# Side-chain swaps in a nanobody against a cupin protein

The target is a quercetin dioxygenase-like cupin family protein from Dermacoccaceae, possibly a single domain of it.

Target sequence: MKTVRLDDVYPDERERAGESKVGRSALTLKGGGGQTLGQVLLTMNAGSQLADHNNPGEATLLVLSGEVTLGWADGSARLKAGEYTVIPQTKHRLDAHADSVVLLSVARTG

Starting nanobody, numbered sequentially along the chain: DVQLQASGGGSVQAGGSLRLSCVASQNLDSFKNMGWYRQVPGSQRERVALIAKDFPVYAGSVEGRFTISRDNAKNSIYLQMNNLKPEDSAVYYCRAQASRGYWGQGTQVTVSS

A model of the two together, with the target as the first chain:
């Protein structure tokens, strides 16, 4: 069994996000071909966004630091560090209001 | 001041293997993480693998073929590269994250068809 403190990777992910043209970086904690559970640590600079998209199954969002808005056609939810939600199974977007780190989890349906 | 010495690059035919080594000037537990990056001319450096404590993370393009490891007794990390492809040709750099990121000198990997 292998363990990691997520804040041990925050400085590297923050640097990568700062070098990115889209102002964010992603680190896959779990996933890959053939796996049903995907978990990605997403680091976002203030003002950056993840444009509208759909997930291939059930998804959740946990905010580890910062503040984001999860938006979809019929609504939105603003979340701060420590806050969690189930992501609607519809096209959605994510906007960072501050430098943020979130955990995205997706369970592929099938 | 952190010093990192990378070695083990070379030329191989596609399908071959190489093992990269990176020796740090201090104990590896003093770093939050270490990793391997690679760069081809005209492109940005990309992360190939990272290890935090004993937890490895890989770029999708190398998953299943490359293995990052560490040996605290030798202050070293390694990258075992198997089933090498021409697109793996690059200069490979090791990196250690402490209060800031520190980079080693590059080592060239060339994979011919």
């Amino acid at each position: 069994m292998k363990t990691v403190r997520l804040d041990d990777v925050y400085p590297d992910e923050r640097e990568r996000a700062g070098e990115s043209k889209v102002g964010r970086s992603a680190l896959t904690l779990k996933g890959g071909g053939g796996q049903t559970l995907g978990q990605v640590l997403l680091t976002m600079n203030a003002g950056s966004q993840l444009a509208d998209h759909n997930n291939p199954g059930e998804a959740t969002l946990l905010v580890l630091s910062g503040e984001v808005t999860l938006g979809w056609a019929d609504g939105s939810a603003r979340l701060k560090a420590g806050e969690y939600t189930v992501i609607p199974q519809t096209k959605h977007r994510l906007d960072a209001h501050a430098d943020s780190v979130v955990l995205l989890s997706v369970a592929r349906t099938g | 001041d952190v010093q990192l010495q990378a070695s083990g690059g070379g030329s191989v035919q596609a399908g071959g293997s190489l093992r990269l080594s990176c020796v740090a000037s201090q104990n590896l537990d003093s770093f939050k993480n270490m990793g391997w990056y690679r760069q081809v001319p005209g492109s940005q450096r990309e992360r190939v693998a990272l290890i935090a404590k004993d937890f490895p993370v890989y770029a999708g393009s190398v998953e299943g073929r490359f293995t990052i490891s560490r040996d605290n007794a030798k202050n070293s990390i390694y990258l075992q590269m198997n089933n090498l492809k021409p697109e793996d040709s690059a200069v490979y750099y090791c990196r250690a994250q402490a209060s800031r990121g520190y980079w080693g000198q590059g080592t060239q990997v060339t994979v011919s068809s």

All structures and outcomes here come from comparing predicted complexes, not from measurement.

## Step 1: A52→P and F55→L

In the binder's CDR2, A52 grazes target T3, V4 and V9, while F55 rests against K2, T3 and V4. The swaps yield a binder predicted to grip less firmly than the starting design, which remains the reference. The variant has no reliable placement, and neither swap can be singled out.

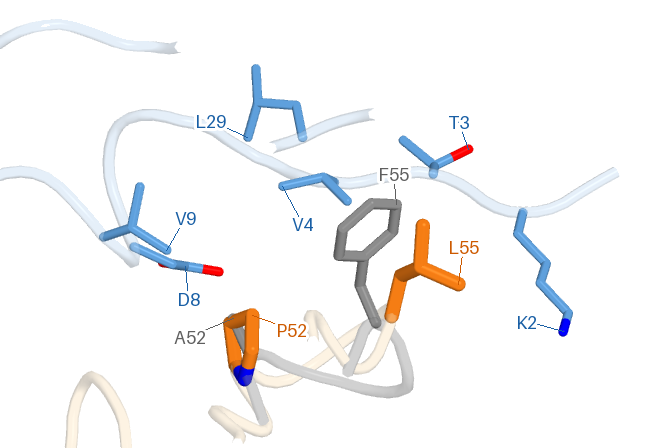
A52→P and F55→L near target K2, T3, V4 and V9, with old side chains gray, new ones orange and target residues blue. Only one of the repeated predictions is pictured each time, with dashes for its possible hydrogen bonds; some don't hold up in repeat predictions, and the text doesn't count them.

## Step 2: D54→H and R95→F

Binder D54 (CDR2) lies against target K2, and R95 (CDR3) forms salt bridges with D12 and E15. Together, the swaps appear to disfavor predicted binding and are dropped. The model finds no convincing complex. Phenylalanine cannot pair with acids, though H54 may also contribute.

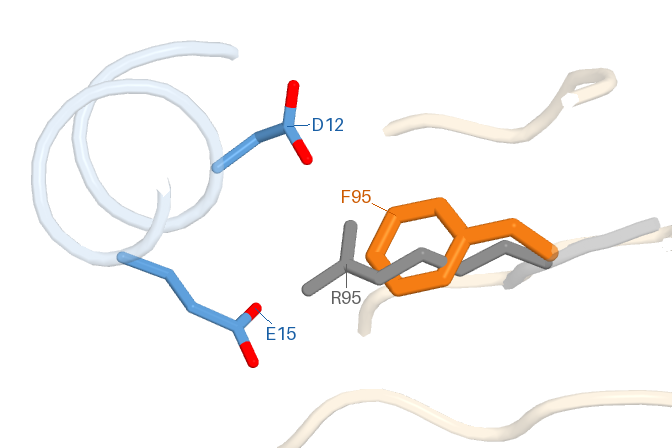
R95→F, overlaid on the reference pose, with target D12 and E15.

## Step 3: K53→M

Binder K53, in CDR2, only brushes target T3. The computed effect of this swap is detrimental, so lysine stays. The docking becomes uncertain, which so light a contact hardly explains.

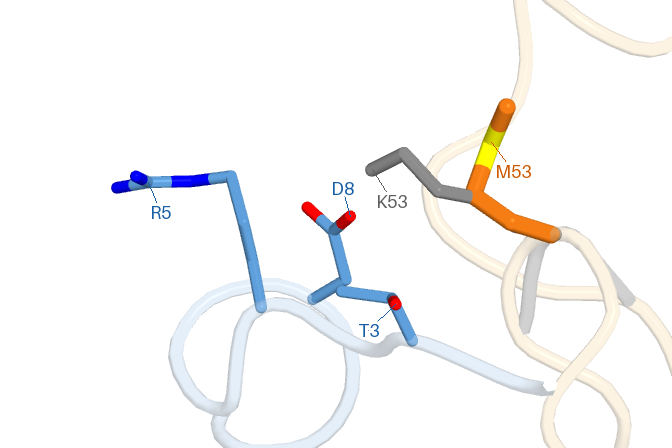
K53→M near target T3, R5 and D8.

## Step 4: R95→K

Binder R95 pairs with D12 and E15 on a target helix. After the swap, the binder shows a predicted gain in affinity and becomes the reference. K95 keeps the same salt bridges, while binder P56 loses touch with target K2. The contacts do not explain the gain, though the slimmer cation may fit better.

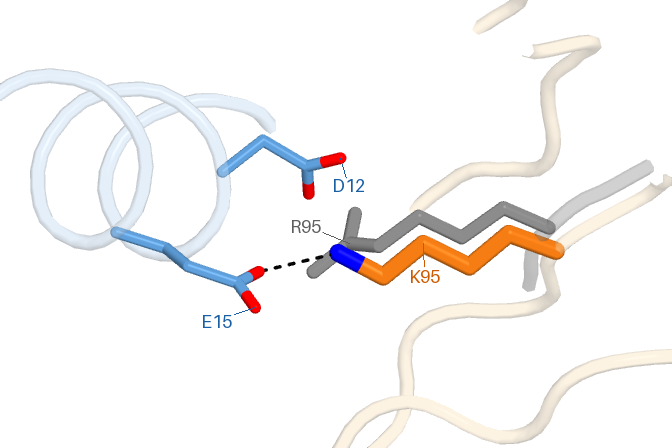
R95→K beside target D12 and E15.

## Step 5: L50→M

Binder L50, in CDR2, sits against target D12. Methionine yields a binder predicted to grip about as firmly, so the reference stands. M50 leans on V9 instead, apparently trading one contact for another of similar worth.

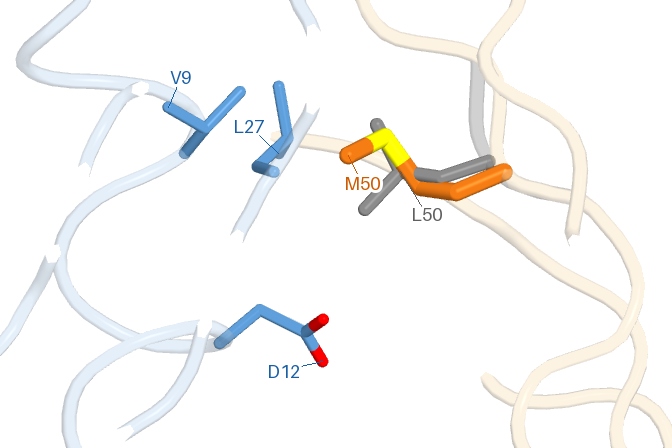
L50→M among target V9, D12 and L27.

## Step 6: D54→P

Binder D54 touches K2, near the target's N-terminus. Taken on its own, proline appears to disfavor binding strongly in the prediction and is discarded. No dependable pose emerges. Proline restricts the backbone and lacks an amide hydrogen, which may distort CDR2.

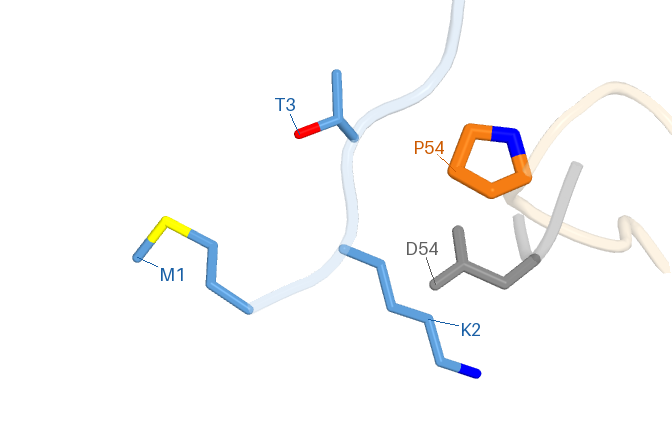
D54→P beside target M1, K2 and T3.

## Step 7: F55→Q

In the reference, binder F55 covers target K2, T3, V4 and L29. The modelled effect of glutamine is strongly detrimental, and phenylalanine stays. The complex is no longer well defined, probably because a polar amide cannot replace a broad ring on this partly hydrophobic patch.

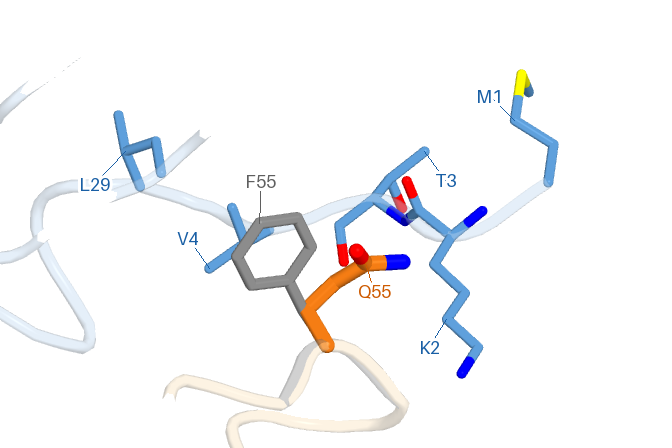
F55→Q, overlaid on the reference pose, with target K2, T3, V4 and L29.

## Step 8: Q97→W

Binder Q97, in CDR3, rests on target P11. With tryptophan, predicted affinity rises, and this design becomes the reference. W97 spans P11, D12 and E15. Aromatic rings sit well against proline, and the large indole likely covers more of the helix.

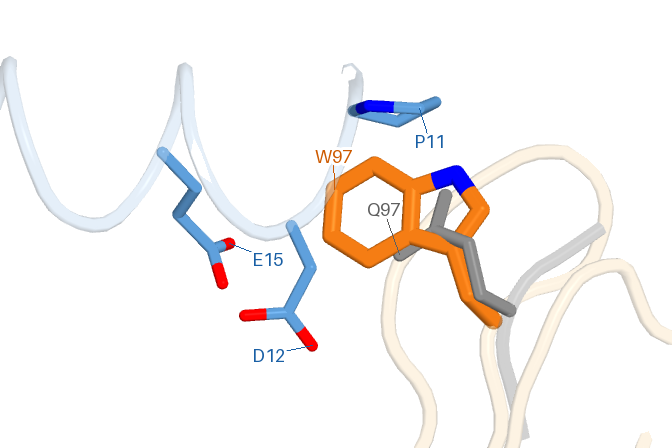
Q97→W against target P11, D12 and E15.

## Step 9: K53→M

In the current reference, binder K53 hydrogen-bonds to target T3. Methionine now yields a binder predicted to grip far less firmly, and it is set aside. Its position on the target is unresolved. Methionine has similar reach but neither the charge nor the hydrogen-bond donor, and either could matter.

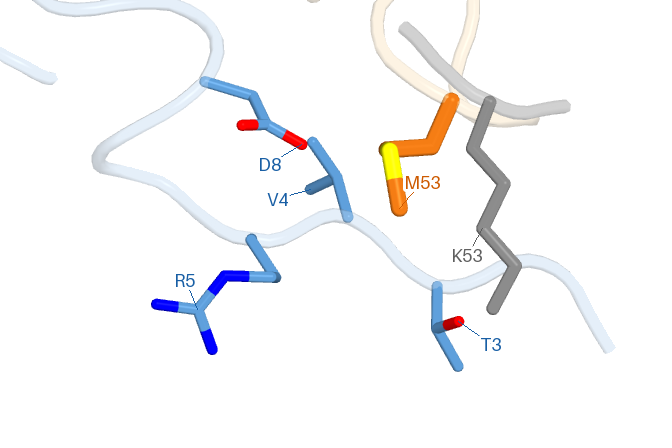
K53→M, overlaid on the reference pose, with target T3, V4, R5 and D8.

## Step 10: L50→E and D54→L

Binder L50 contacts target D12, and binder D54 contacts K2. The pair appears to disfavor predicted binding heavily, leaving the reference unchanged. No credible arrangement is found. Glutamate beside D12 could be repelled, but L54 may share the responsibility.

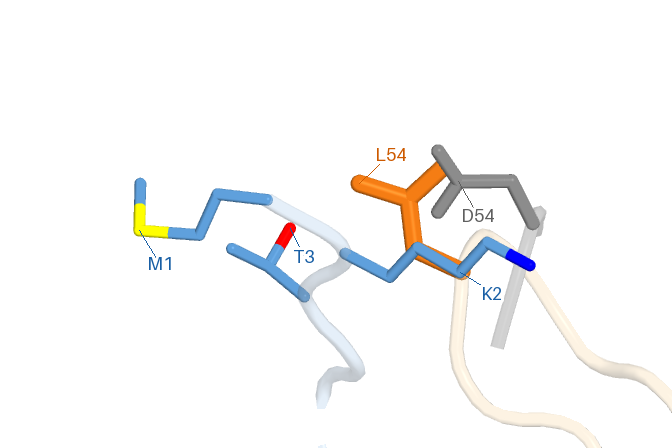
D54→L, overlaid on the reference pose, with target M1, K2 and T3.

## Step 11: W97→Y

Binder W97 lies across target P11, D12 and E15. The computed effect of tyrosine is detrimental, so tryptophan remains. Y97 retains P11 and D12 but misses E15, and binder K32 (CDR1) loses its salt bridge to target D8. The smaller ring seems to cover the helix less well.

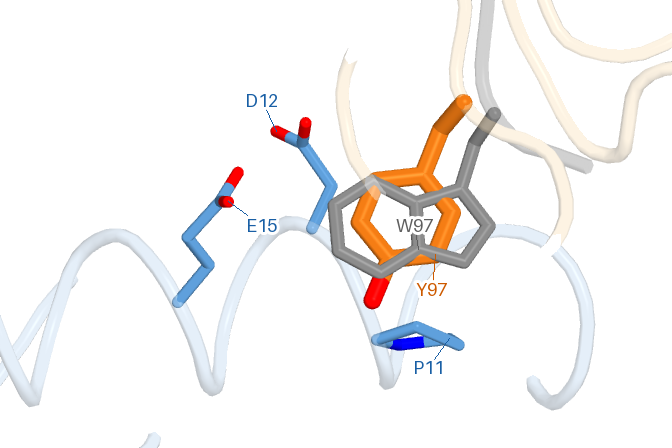
W97→Y against target P11, D12 and E15.

## Step 12: L50→F

Binder L50 abuts target D12. After this swap, predicted affinity is roughly level with the reference, and leucine is retained. F50 reaches V9 and L27 as well as D12. The site seems to accept various sizable hydrophobic residues without rewarding extra contact.

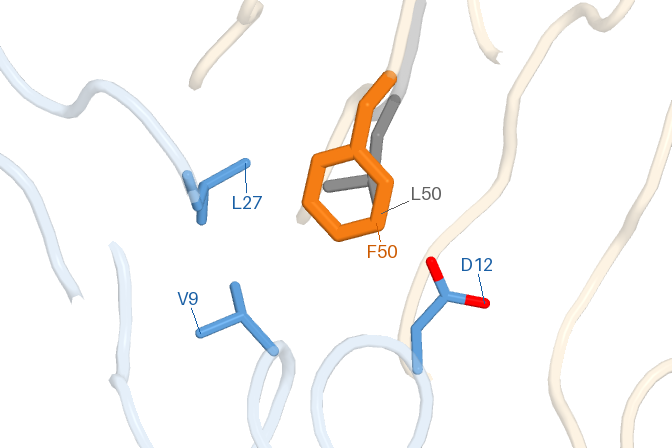
L50→F among target V9, D12 and L27.

## Step 13: N33→L and W97→Y

Binder N33, in CDR1, hydrogen-bonds to the backbone of target D8, and W97 covers P11, D12 and E15. The swaps yield a binder with a weaker predicted grip, and neither is kept.

L33 meets V9 and D12, while Y97 touches only P11. Binder K32, K53 and F55 lose their contacts with target P11, T3 and L29, respectively. Tyrosine alone already lowers the prediction, so leucine's share is unclear.

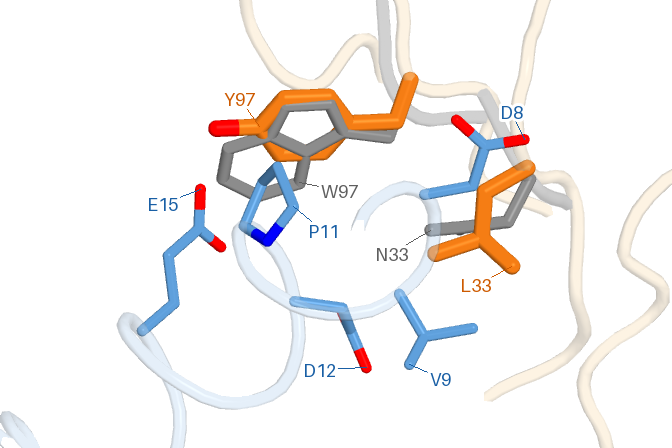
N33→L and W97→Y near target D8, V9, P11, D12 and E15.

## Step 14: N33→D

Binder N33 bonds to the target backbone at D8. By itself, aspartate appears to disfavor modelled binding sharply, and the reference holds. The variant cannot be placed with confidence. Aspartate is nearly the same shape as asparagine, so the likely cause is a negative charge, with no donor, near target D8 and D12.

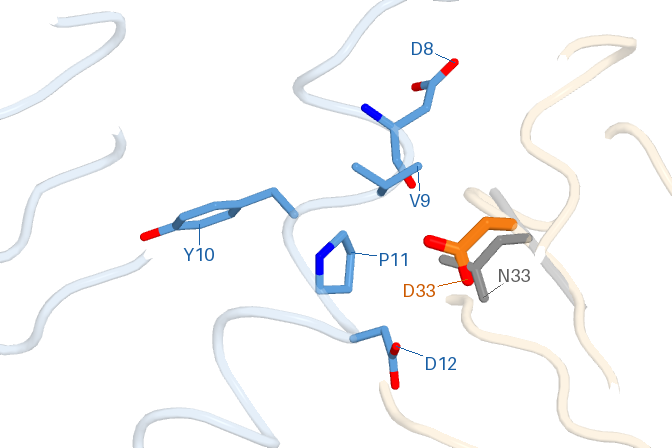
N33→D near target D8, V9 and D12.

## Step 15: N33→S and D54→N

Binder N33 engages the backbone of target D8, and D54 leans on K2. The predicted effect of the pair is favorable, and both swaps enter the reference.

S33 merely skims D8. N54 keeps the K2 contact and hydrogen-bonds to the backbone of target M1 and T3, while binder P56 regains K2. An amide can both donate and accept hydrogen bonds, a plausible advantage, but neither swap is tested alone.

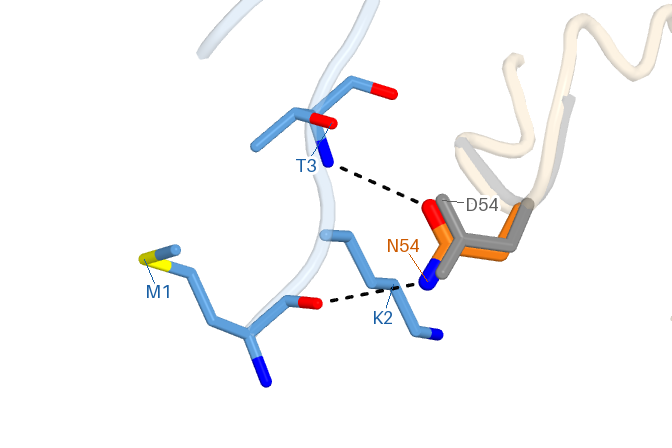
D54→N beside target M1, K2 and T3.

## Step 16: S30→T

Binder S30, in CDR1, has no lasting contact with the target. After the swap, computed affinity is about equal to that of the reference, which stays. T30 also remains clear of the target, so its added methyl presumably has little to act on.

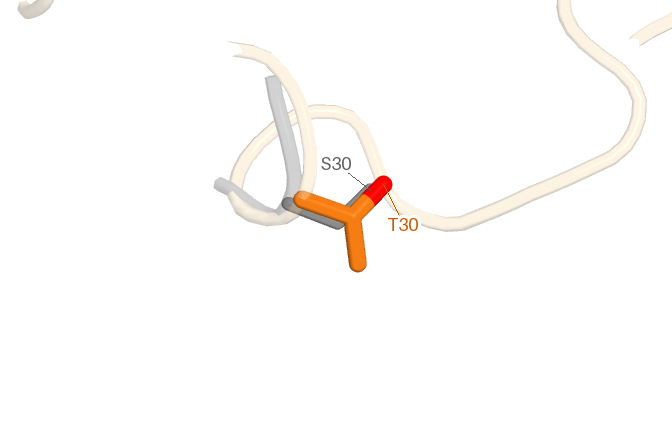
S30→T, with no target residue close enough to draw.

## Step 17: A52→K

Binder A52 lightly touches target T3, V4 and V9. Lysine yields a binder predicted to grip much less firmly and is not adopted. The model settles on no clear pose, perhaps because this space is too tight for anything much larger than a methyl group.

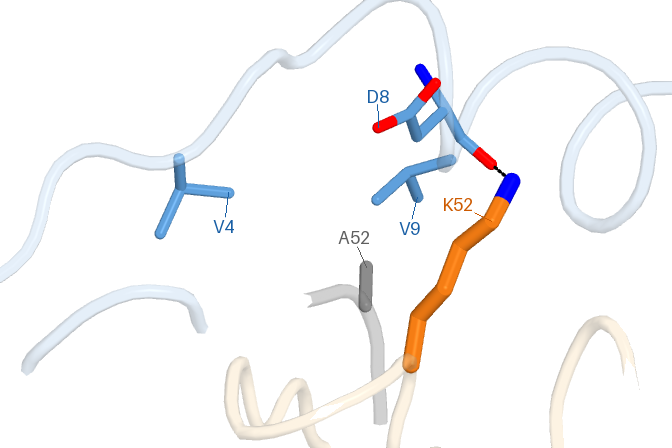
A52→K near target V4, D8 and V9.

## Step 18: K53→R and W97→R

Binder K53 hydrogen-bonds to target T3. W97 covers P11, D12 and E15, and in this reference also hydrogen-bonds to D12. Together, the swaps appear roughly neutral for predicted binding, so the reference is kept.

R53 preserves the T3 bond and nestles against that residue. R97 lies on P11 and D12 and forms salt bridges with D12 and E15. Binder S33 gains a hydrogen bond to D12, but the framework residues Y37 and R47 lose their hydrogen bond and salt bridge to it. The new partners may simply displace the old.

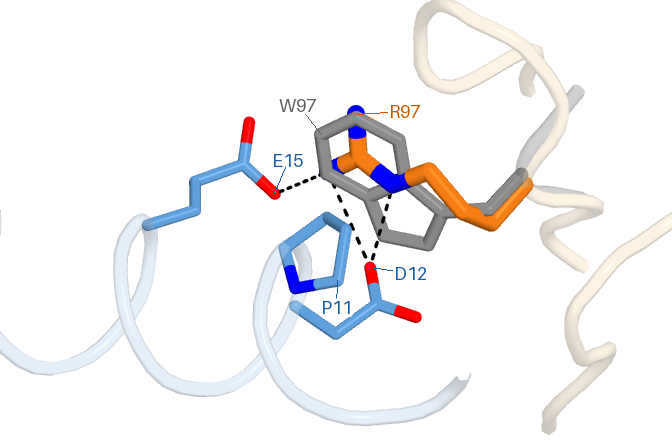
W97→R against target P11, D12 and E15.

## Step 19: K32→Y and L50→G

Binder K32 rests on target D8 and P11 and forms a salt bridge with D8, while L50 touches D12. The modelled effect is strongly detrimental, and both swaps are dropped. No trustworthy complex results. The lost charge, a cavity left by glycine, or both could be responsible.

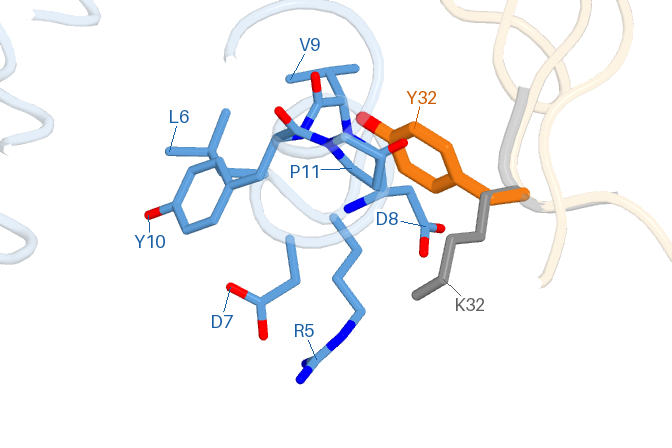
K32→Y, overlaid on the reference pose, near target D7, D8 and P11.

## The resulting design

The best design is that of step 15, carrying N33→S, D54→N, R95→K and Q97→W. Its interface is confidently modelled, and its predicted binding is far better than that of the starting nanobody.

Final sequence: DVQLQASGGGSVQAGGSLRLSCVASQNLDSFKSMGWYRQVPGSQRERVALIAKNFPVYAGSVEGRFTISRDNAKNSIYLQMNNLKPEDSAVYYCKAWASRGYWGQGTQVTVSS

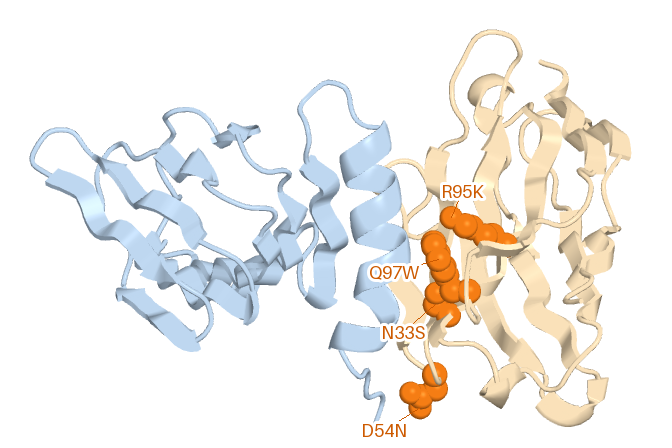
The final complex, with the target pale blue, the binder pale orange and side chains that differ from the start as orange spheres.

## What the target wants from a binder

Along the target's acidic helical stretch, the predictions favor positive charges and hydrogen-bond donors. Binder K32 pairs with D8, K95 with D12 and E15, and R47 with D12 and E13 despite the nearby target R16. Binder Y37 also bonds to D12. Lysine is preferred to arginine at 95, and tryptophan to glutamine or tyrosine at 97, over target P11.

At the target's N-terminus, the predictions favor a closely fitted CDR2: small A52, a basic donor at 53 for T3, and the ring of F55 over K2, T3, V4 and L29. Binder P56 and V57 add contact with target K2 and L27. The backbone-bonding N54 is favored together with S33. Position 50 takes leucine, methionine or phenylalanine about equally well.

The swaps to avoid, by these predictions, are aspartate at 33, lysine at 52, methionine at 53, proline at 54 and glutamine at 55. Additional contacts alone do not assure a predicted gain, especially around target D12, where binder residues already appear to compete.